# Nanobody variants against a Kineosporia ACT domain-containing protein

Target, an ACT domain-containing protein from Kineosporia: MHLIQYRQAMALVRLTPDSPEPDWAVGAPLVSVSRTADEISVVCPTTSLPEPVPGPVEGPFTVTRAAGALEFSQIGVLMRLLKPLADAGIPVLNVSTFDTDWVLVPAAQSVVAASVWRHAGYTVTEDAE

Starting nanobody (numbered sequentially, not by an antibody scheme): EVQLLESGGGEVQPGGSLRLSCAASGFAFSDFFMSWYRQAPGKQREWVSTILTDGIESYAESVKGRFTISRDNAKNTLYLQMSSLRAEDTAVYYCAKGGGFGMRGRSDDLDYWGQGTLVTVKP

Structure prediction before any mutation:
């Protein structure tokens, strides 16, 4: 399986559920906004963060995605993607989309994460974004 | 091994000021975001402030305008300058290393937390 690792630094922001729409969350390679009764969780490029950031912020992270579209019938794809990183003690956050999975790791551990994936049999390439 | 050692706590009168320090070792300090948390007696640990590696700062509403987070990467040290202290600021203050999604699992990995320093604001 082929993975694409992106250079753009990513942030994770927690907003209260009654917060204004985070229209500042824009940019490549990923913007993800999840809403629950308890929080609004935002993943976005660090370059799109407002000043001041309107909640707790974590980062920088590097995001890596599975290349191509994944089918829902494929069993255990996400677990197989995440298990090598967990075994290596690398913290992860996953964002699943309709077509694929995006995995965030601390930017300082991105090179080690790519190496761990390659040893597990993945092809990992870099994208400049 | 990650080590975080908080200091600078003590007793202070209302309206007073304190500066907390956190000495960090065992990791490349400049590569990670850092946070302060606090825990009052009988309460859950709550987030206070975070500083990213590029200097982006964020604060809990209850401390905004009164507390200032800063870092000195040459000394591997995180700071919290507290002013206009109130009785409700009484808590043990903890330094936290970022990058492990610590806010999501902050009770899960003690290697990402210091032992804390007590701040008491007298009535």
């Amino acid at each position: 399986m082929h993975l694409i690792q992106y250079r753009q630094a990513m942030a994770l922001v927690r907003l209260t559920p009654d917060s204004p729409e985070p229209d500042w969350a824009v940019g490549a390679p990923l913007v993800s906004v999840s809403r629950t009764a308890d929080e609004i969780s935002v993943v976005c490029p660090t370059t799109s963060l407002p000043e001041p950031v309107p909640g707790p912020v974590e980062g920088p992270f590097t995001v890596t995605r599975a290349a191509g579209a994944l089918e829902f019938s494929q069993i255990g794809v996400l677990m197989r993607l995440l298990k090598p990183l967990a075994d290596a003690g690398i913290p992860v956050l996953n964002v699943s989309t309709f077509d694929t999975d995006w995995v965030l790791v601390p930017a300082a551990q991105s090179v080690v994460a790519a190496s761990v994936w390659r040893h597990a049999g993945y092809t990992v390439t870099e994208d400049a974004e | 091994e990650v080590q975080l050692l908080e200091s600078g706590g003590g007793e202070v009168q209302p309206g007073g000021s304190l500066r907390l320090s956190c000495a960090a070792s065992g990791f490349a300090f400049s590569d990670f975001f850092m946070s302060w948390y606090r825990q009052a007696p009988g309460k859950q640990r709550e987030w206070v402030s975070t500083i990213l590696t590029d200097g982006i700062e964020s604060y809990a509403e209850s401390v905004k305008g009164r507390f200032t987070i800063s870092r000195d990467n040459a000394k591997n040290t995180l700071y919290l300058q507290m002013s206009s202290l109130r009785a409700e600021d009484t808590a043990v203050y903890y330094c936290a290393k970022g990058g492990g999604f610590g806010m999501r699992g902050r009770s899960d990995d003690l290697d990402y937390w210091g032992q804390g320093t007590l701040v008491t604001v007298k009535p």

Every structure here was computed, and every outcome was inferred from those predictions rather than measured.

## Hydrophobic contacts in CDR2 and CDR3

Design 1 made the CDR2 edit L52F and was predicted to destabilize the complex relative to the starting nanobody, which served as the baseline. Binder Leu52 had rested against a target loop at Val57, Glu58 and Gly59. The variant could not be placed reliably, so its contacts were unknown. A rigid ring may have been too bulky for a space that accommodated leucine, and Leu52 was kept.

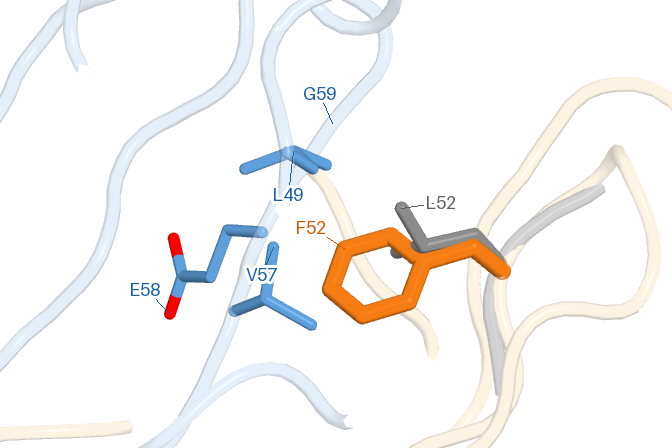
L52F laid onto the earlier pose near target Val57, Glu58 and Gly59, with the old side chain gray, the new one orange and target residues blue. Dashes in these pictures mark polar contacts in a single prediction; the text follows the consensus of the predictions, so the two can differ.

Design 2, with F101L in CDR3, was also predicted to destabilize the complex. Binder Phe101 had sat in a hydrophobic patch formed by target Phe61, Pro91, Val92, Leu93 and Leu104. No dependable pose emerged for the variant. Leucine is nonpolar too, but it is smaller and lacks a flat aromatic face, so it probably filled the patch less well. The edit was dropped.

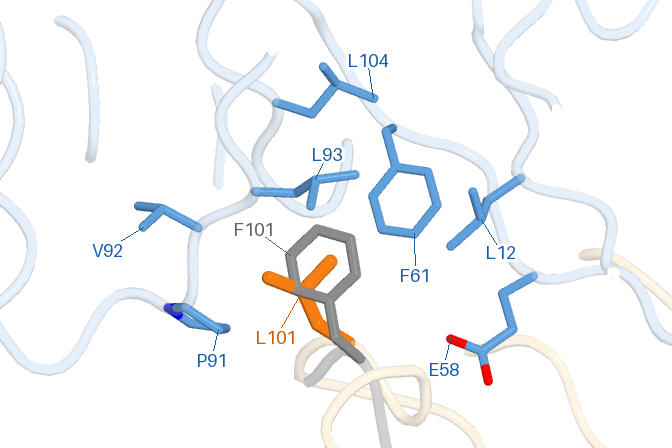
F101L among target residues including Phe61, Pro91, Val92, Leu93 and Leu104.

## Charge on CDR2

In design 3, the CDR2 edit E57R was predicted to stabilize the complex. Binder Glu57 had made no consistent contact with the target. Arg57 formed a salt bridge with target Glu51, and its backbone hydrogen-bonded to the backbone of target Val53, although the binder's framework residue Trp47 lost its contact with target Gly55.

Replacing a negative charge with a positive one near a target glutamate plausibly let the two main chains approach and pair. This design became the baseline.

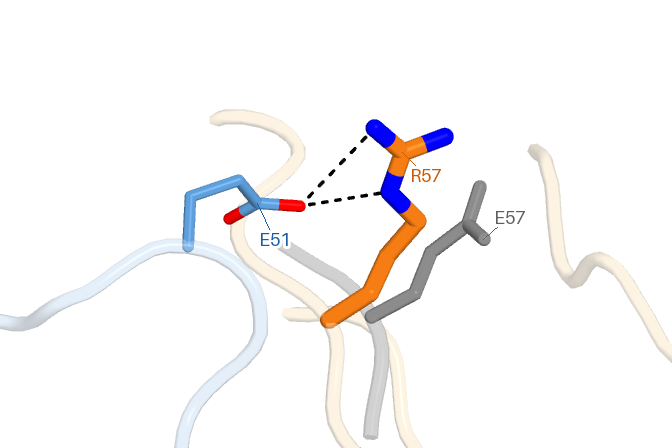
E57R beside target Glu51.

## CDR3, on and off the target surface

Design 4 added F101Y and was predicted to destabilize the complex severely. In the baseline, binder Phe101 touched target Leu12 as well as Phe61, Pro91, Val92, Leu93 and Leu104. The tyrosine variant gave no trustworthy pose.

Tyrosine adds only a hydroxyl, but that group needs room and is costly to bury without a hydrogen-bond partner. Together with F101L, the result suggested that the patch preferred a wholly nonpolar ring. Phe101 stayed.

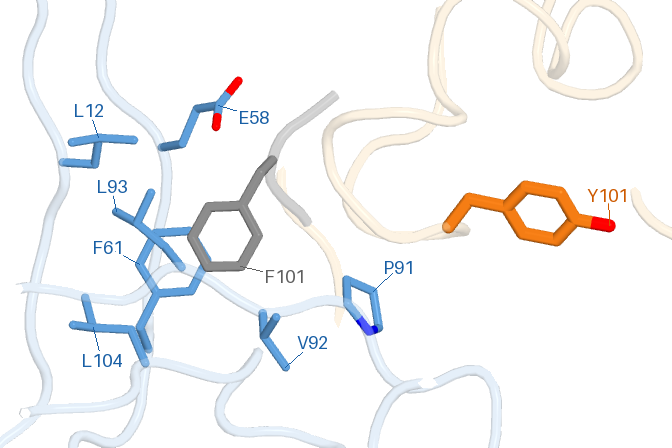
F101Y laid onto the earlier pose, with target Leu12, Phe61, Pro91, Val92, Leu93 and Leu104.

L110K, the CDR3 edit in design 5, was predicted to stabilize the complex. Neither leucine nor lysine at this binder position kept up any contact with the target, but packing shifted elsewhere. Binder Phe33 gained target Val57 and Pro60, and binder Trp47 regained target Gly55. Meanwhile, binder Leu52 lost target Glu58 and Gly59, and binder Thr53 lost target Pro60.

The contacts offered no direct explanation. Lysine may have altered how CDR3 sat, or its charge may have suited a site bearing glutamates. The new baseline carried both E57R and L110K.

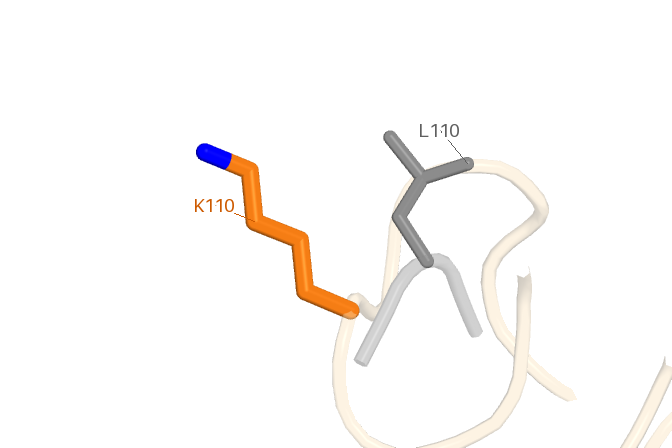
L110K with the old binder laid onto the new pose and no target residue near enough to draw.

## Contacts with the target backbone

Design 6 introduced I56K in CDR2, which was predicted to stabilize the complex. Binder Ile56 had simply leaned on target Glu51. Lys56 kept that contact, lay against target Leu49, and hydrogen-bonded to the target backbone at Thr46, in a helix, and Leu49, in the loop that follows. Binder Leu52 also gained a contact with target Val53.

Lysine seemed suited to this spot because its methylene chain can pack while its terminal ammonium group donates hydrogen bonds to carbonyl oxygens. An isoleucine side chain can only pack. I56K joined the baseline.

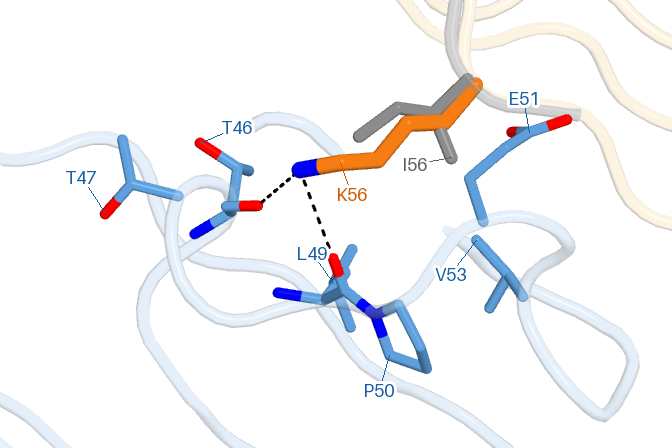
I56K with target Thr46, Thr47, Leu49, Pro50, Glu51 and Val53.

Predicted stability was about unchanged in design 7, which carried G102E in CDR3. The backbone of binder Gly102 had hydrogen-bonded to target Glu58, whereas Glu102 put a like charge close to that residue. Binder Phe33 also lost target Val57. On the other hand, binder Met103 gained packing against target Pro56 and Glu58, along with a hydrogen bond from its own backbone to Glu58. These gains may have offset the repulsion. The baseline kept Gly102.

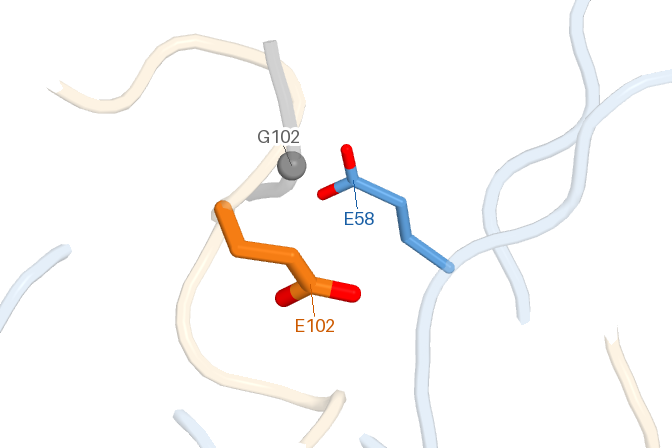
G102E beside target Glu58.

## CDR1 against the target loop

With F33V in CDR1, design 8 was predicted to destabilize the complex sharply. Binder Phe33 had lain across target Val57, Glu58, Gly59 and Pro60, while Val33 reached only Gly59. Binder Ser58 also lost its hydrogen bond to the backbone of target Val53.

Glycine leaves its main chain exposed, so this stretch of the target offers a surface that a flat ring can cover. Short, branched valine probably could not span it, and the edit was discarded.

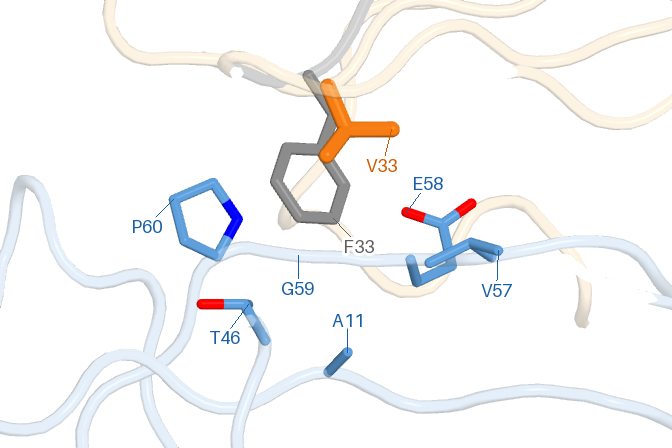
F33V against target Val57, Glu58, Gly59 and Pro60.

## CDR2 around target Glu51

Design 9 made the edit R57K, which was predicted to leave the complex about as stable as the baseline. Binder Arg57 had made a salt bridge and a backbone hydrogen bond to target Glu51, and had paired its main chain with that of target Val53. Lys57 retained only the Val53 bond, while binder Met103 picked up target Pro56.

The salt bridge therefore looked dispensable. The earlier benefit of E57R may have owed more to what arginine and lysine shared: a positive charge in place of a negative one, and the main-chain pairing. Arg57 was retained.

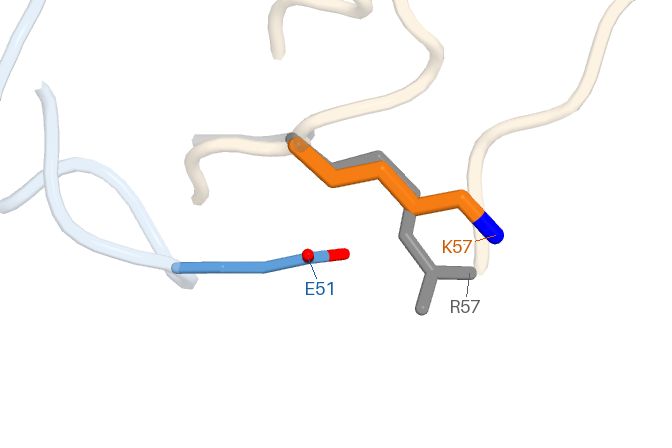
R57K beside target Glu51.

K56M, in design 10, was predicted to destabilize the complex. Binder Met56 still lay against target Leu49 and Glu51, but the hydrogen bonds to the backbone of target Thr46 and Leu49 were gone. The neighboring binder residue, Arg57, also lost its salt bridge and hydrogen bond to target Glu51 and its pairing with target Val53.

Methionine resembles lysine in length and flexibility but has no charged tip. That tip thus appeared to matter, perhaps by holding this part of CDR2 in position. Lys56 stayed.

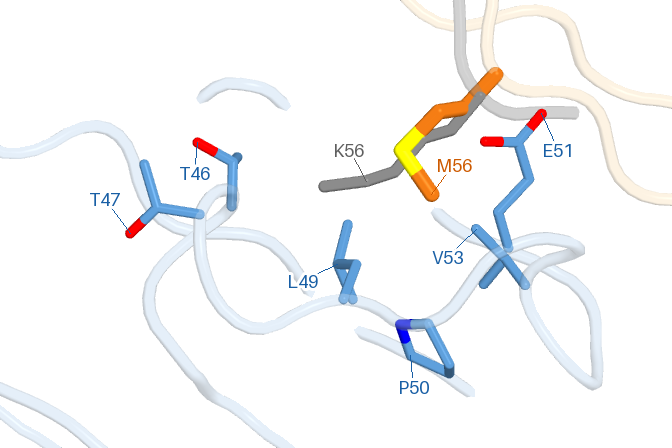
K56M with target Thr46, Leu49, Glu51 and Val53.

## Side-chain size and polarity in CDR1

Design 11 carried F33W and was predicted to destabilize the complex. Binder Trp33 covered target Val57 through Pro60, as phenylalanine had, and also reached target Ala11 and Thr46. However, binder Leu52 lost its packing against target Val53, as did binder Lys56 against target Glu51. The larger ring may have made room for itself by nudging CDR2 aside, so that wider contact at one position came at a cost to the whole. The edit was not kept.

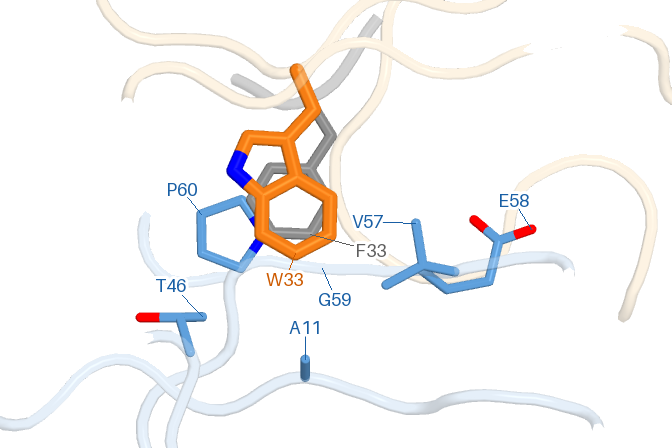
F33W with target Ala11, Thr46 and Val57 through Pro60.

The F33A edit of design 12 was predicted to destabilize the complex greatly. Where the binder's ring had spanned target Val57 through Pro60, Ala33 only grazed Gly59. The losses spread, with binder Trp47, Leu52 and Lys56 no longer resting on target Gly55, Val53 and Glu51, respectively. This suggested that the ring helped seat the surrounding interface as well as making its own contacts. The baseline was unchanged.

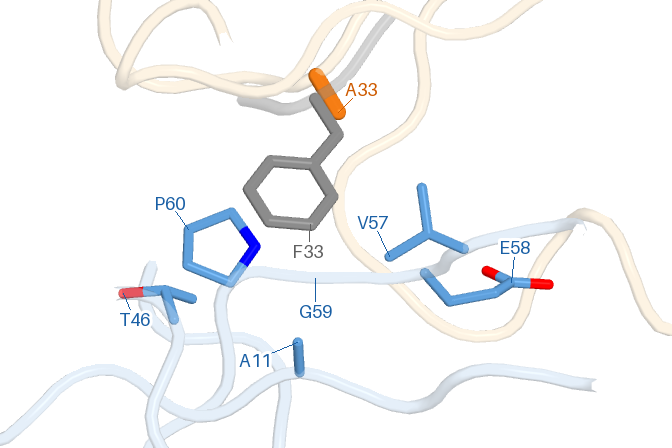
F33A opposite target Val57, Glu58, Gly59 and Pro60.

Design 13, F33K, was likewise predicted to destabilize the complex by a wide margin. The variant had no reliable pose to compare with the packing of binder Phe33. A positive charge near target Glu58 might seem attractive, but a thin, flexible chain was probably a poor substitute for a broad ring, and partly burying its charge would be costly. The edit was set aside.

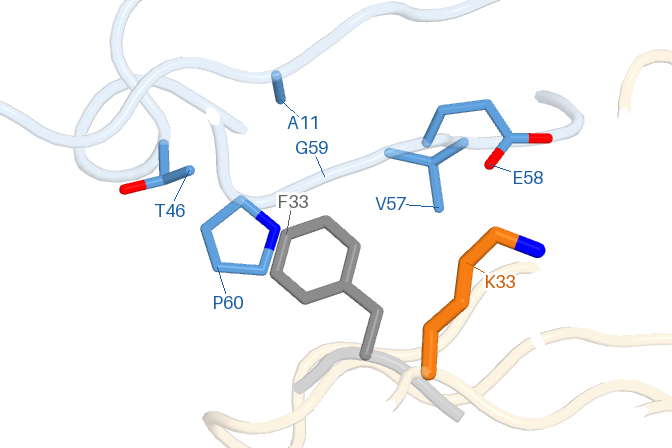
F33K near target Val57, Glu58, Gly59 and Pro60.

In design 14, F33N was predicted to destabilize the complex strongly. Binder Asn33 made a hydrogen bond to the backbone of target Gly59 but gave up the packing along target Val57 through Pro60. A polar bond that must compete with water apparently could not repay the loss of so much buried surface. Phe33 remained in the baseline.

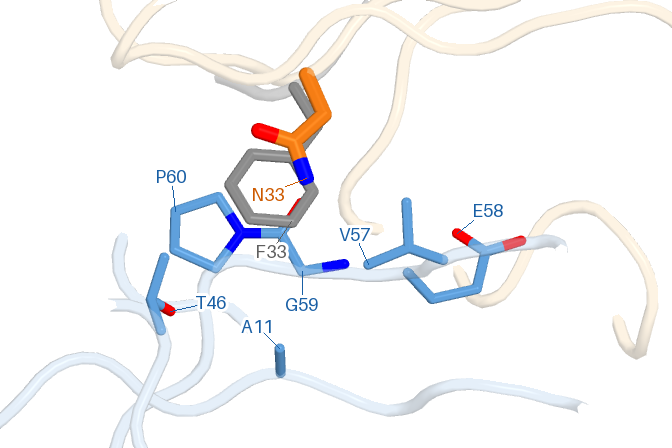
F33N alongside target Val57, Glu58, Gly59 and Pro60.

## Basic residues in CDR3 and CDR2

Design 15 made the CDR3 edit R106G, which was predicted to be roughly neutral for the complex. Neither binder Arg106 nor the glycine replacing it engaged the target consistently, and the only contact lost was between binder Phe33 and target Val57. The arginine seemed to contribute little, which also suggested that positive charge was not equally useful everywhere on the binder. The edit was not carried forward.

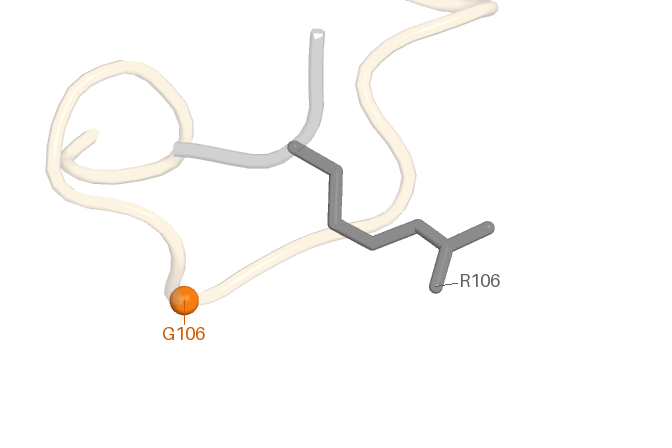
R106G with the old binder laid onto the new pose and no target residue close enough to show.

Design 16 placed K56W in CDR2 and was predicted to destabilize the complex severely. Binder Lys56 had bonded to the backbone of target Thr46 and Leu49 while lying along target Leu49 and Glu51. The tryptophan variant could not be positioned with confidence. Its bulky, uncharged ring probably could not reproduce those bonds, and crowding may explain why it fared worse than methionine. Lys56 was kept.

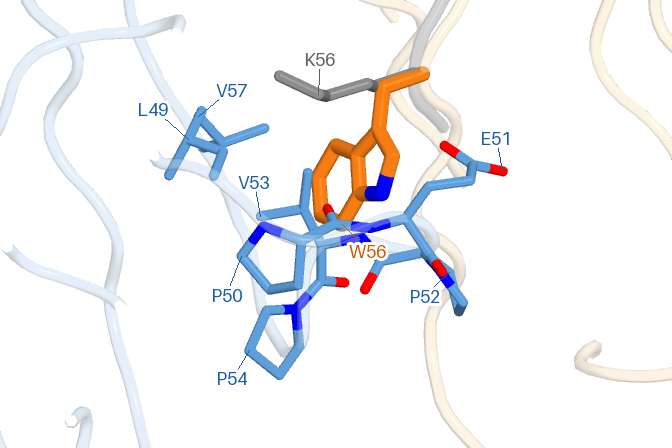
K56W laid onto the earlier pose, with target Leu49 through Pro54 and Val57.

## The whole interface

The best design overall was design 6, which carried I56K, E57R and L110K. Together these edits were predicted to stabilize the complex greatly relative to the starting nanobody, and the interface was modelled with confidence.

Its sequence: EVQLLESGGGEVQPGGSLRLSCAASGFAFSDFFMSWYRQAPGKQREWVSTILTDGKRSYAESVKGRFTISRDNAKNTLYLQMSSLRAEDTAVYYCAKGGGFGMRGRSDDKDYWGQGTLVTVKP

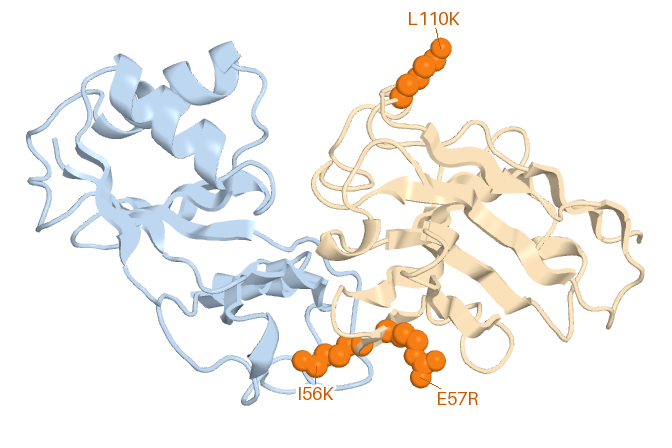
The whole final complex, with the target pale blue, the binder pale orange and the side chains changed by I56K, E57R and L110K as orange spheres.

The predictions favored phenylalanine at two binder positions: Phe33, across the target loop from Val57 to Pro60, and Phe101, on the hydrophobic patch of target Phe61, Pro91, Val92 and Leu93. In CDR2 they favored Lys56, long enough to bond to the backbone of target Thr46 and Leu49, followed by arginine or lysine at binder position 57, paired with the main chain of target Val53. Lysine was also preferred to leucine at binder position 110, though no direct contact explained this.

Other binder residues supported these positions. Trp47 lay on target Gly55 and Pro56, Thr50 and Leu52 on target Val57, and Phe32 on target Ala108. Binder Ser58 hydrogen-bonded to the backbone of target Val53 and Gly55, and the backbone of binder Gly102 to target Glu58.

On the binder, the predictions weighed most heavily against small, polar or charged residues at position 33, tyrosine at 101 and tryptophan at 56. They also disfavored tryptophan at 33, phenylalanine at 52, leucine at 101, nonpolar chains at 56 and glutamate at 57. Overall, they favored closely fitted nonpolar rings in CDR1 and CDR3, with long, positively charged side chains where CDR2 met the target loop around Glu51.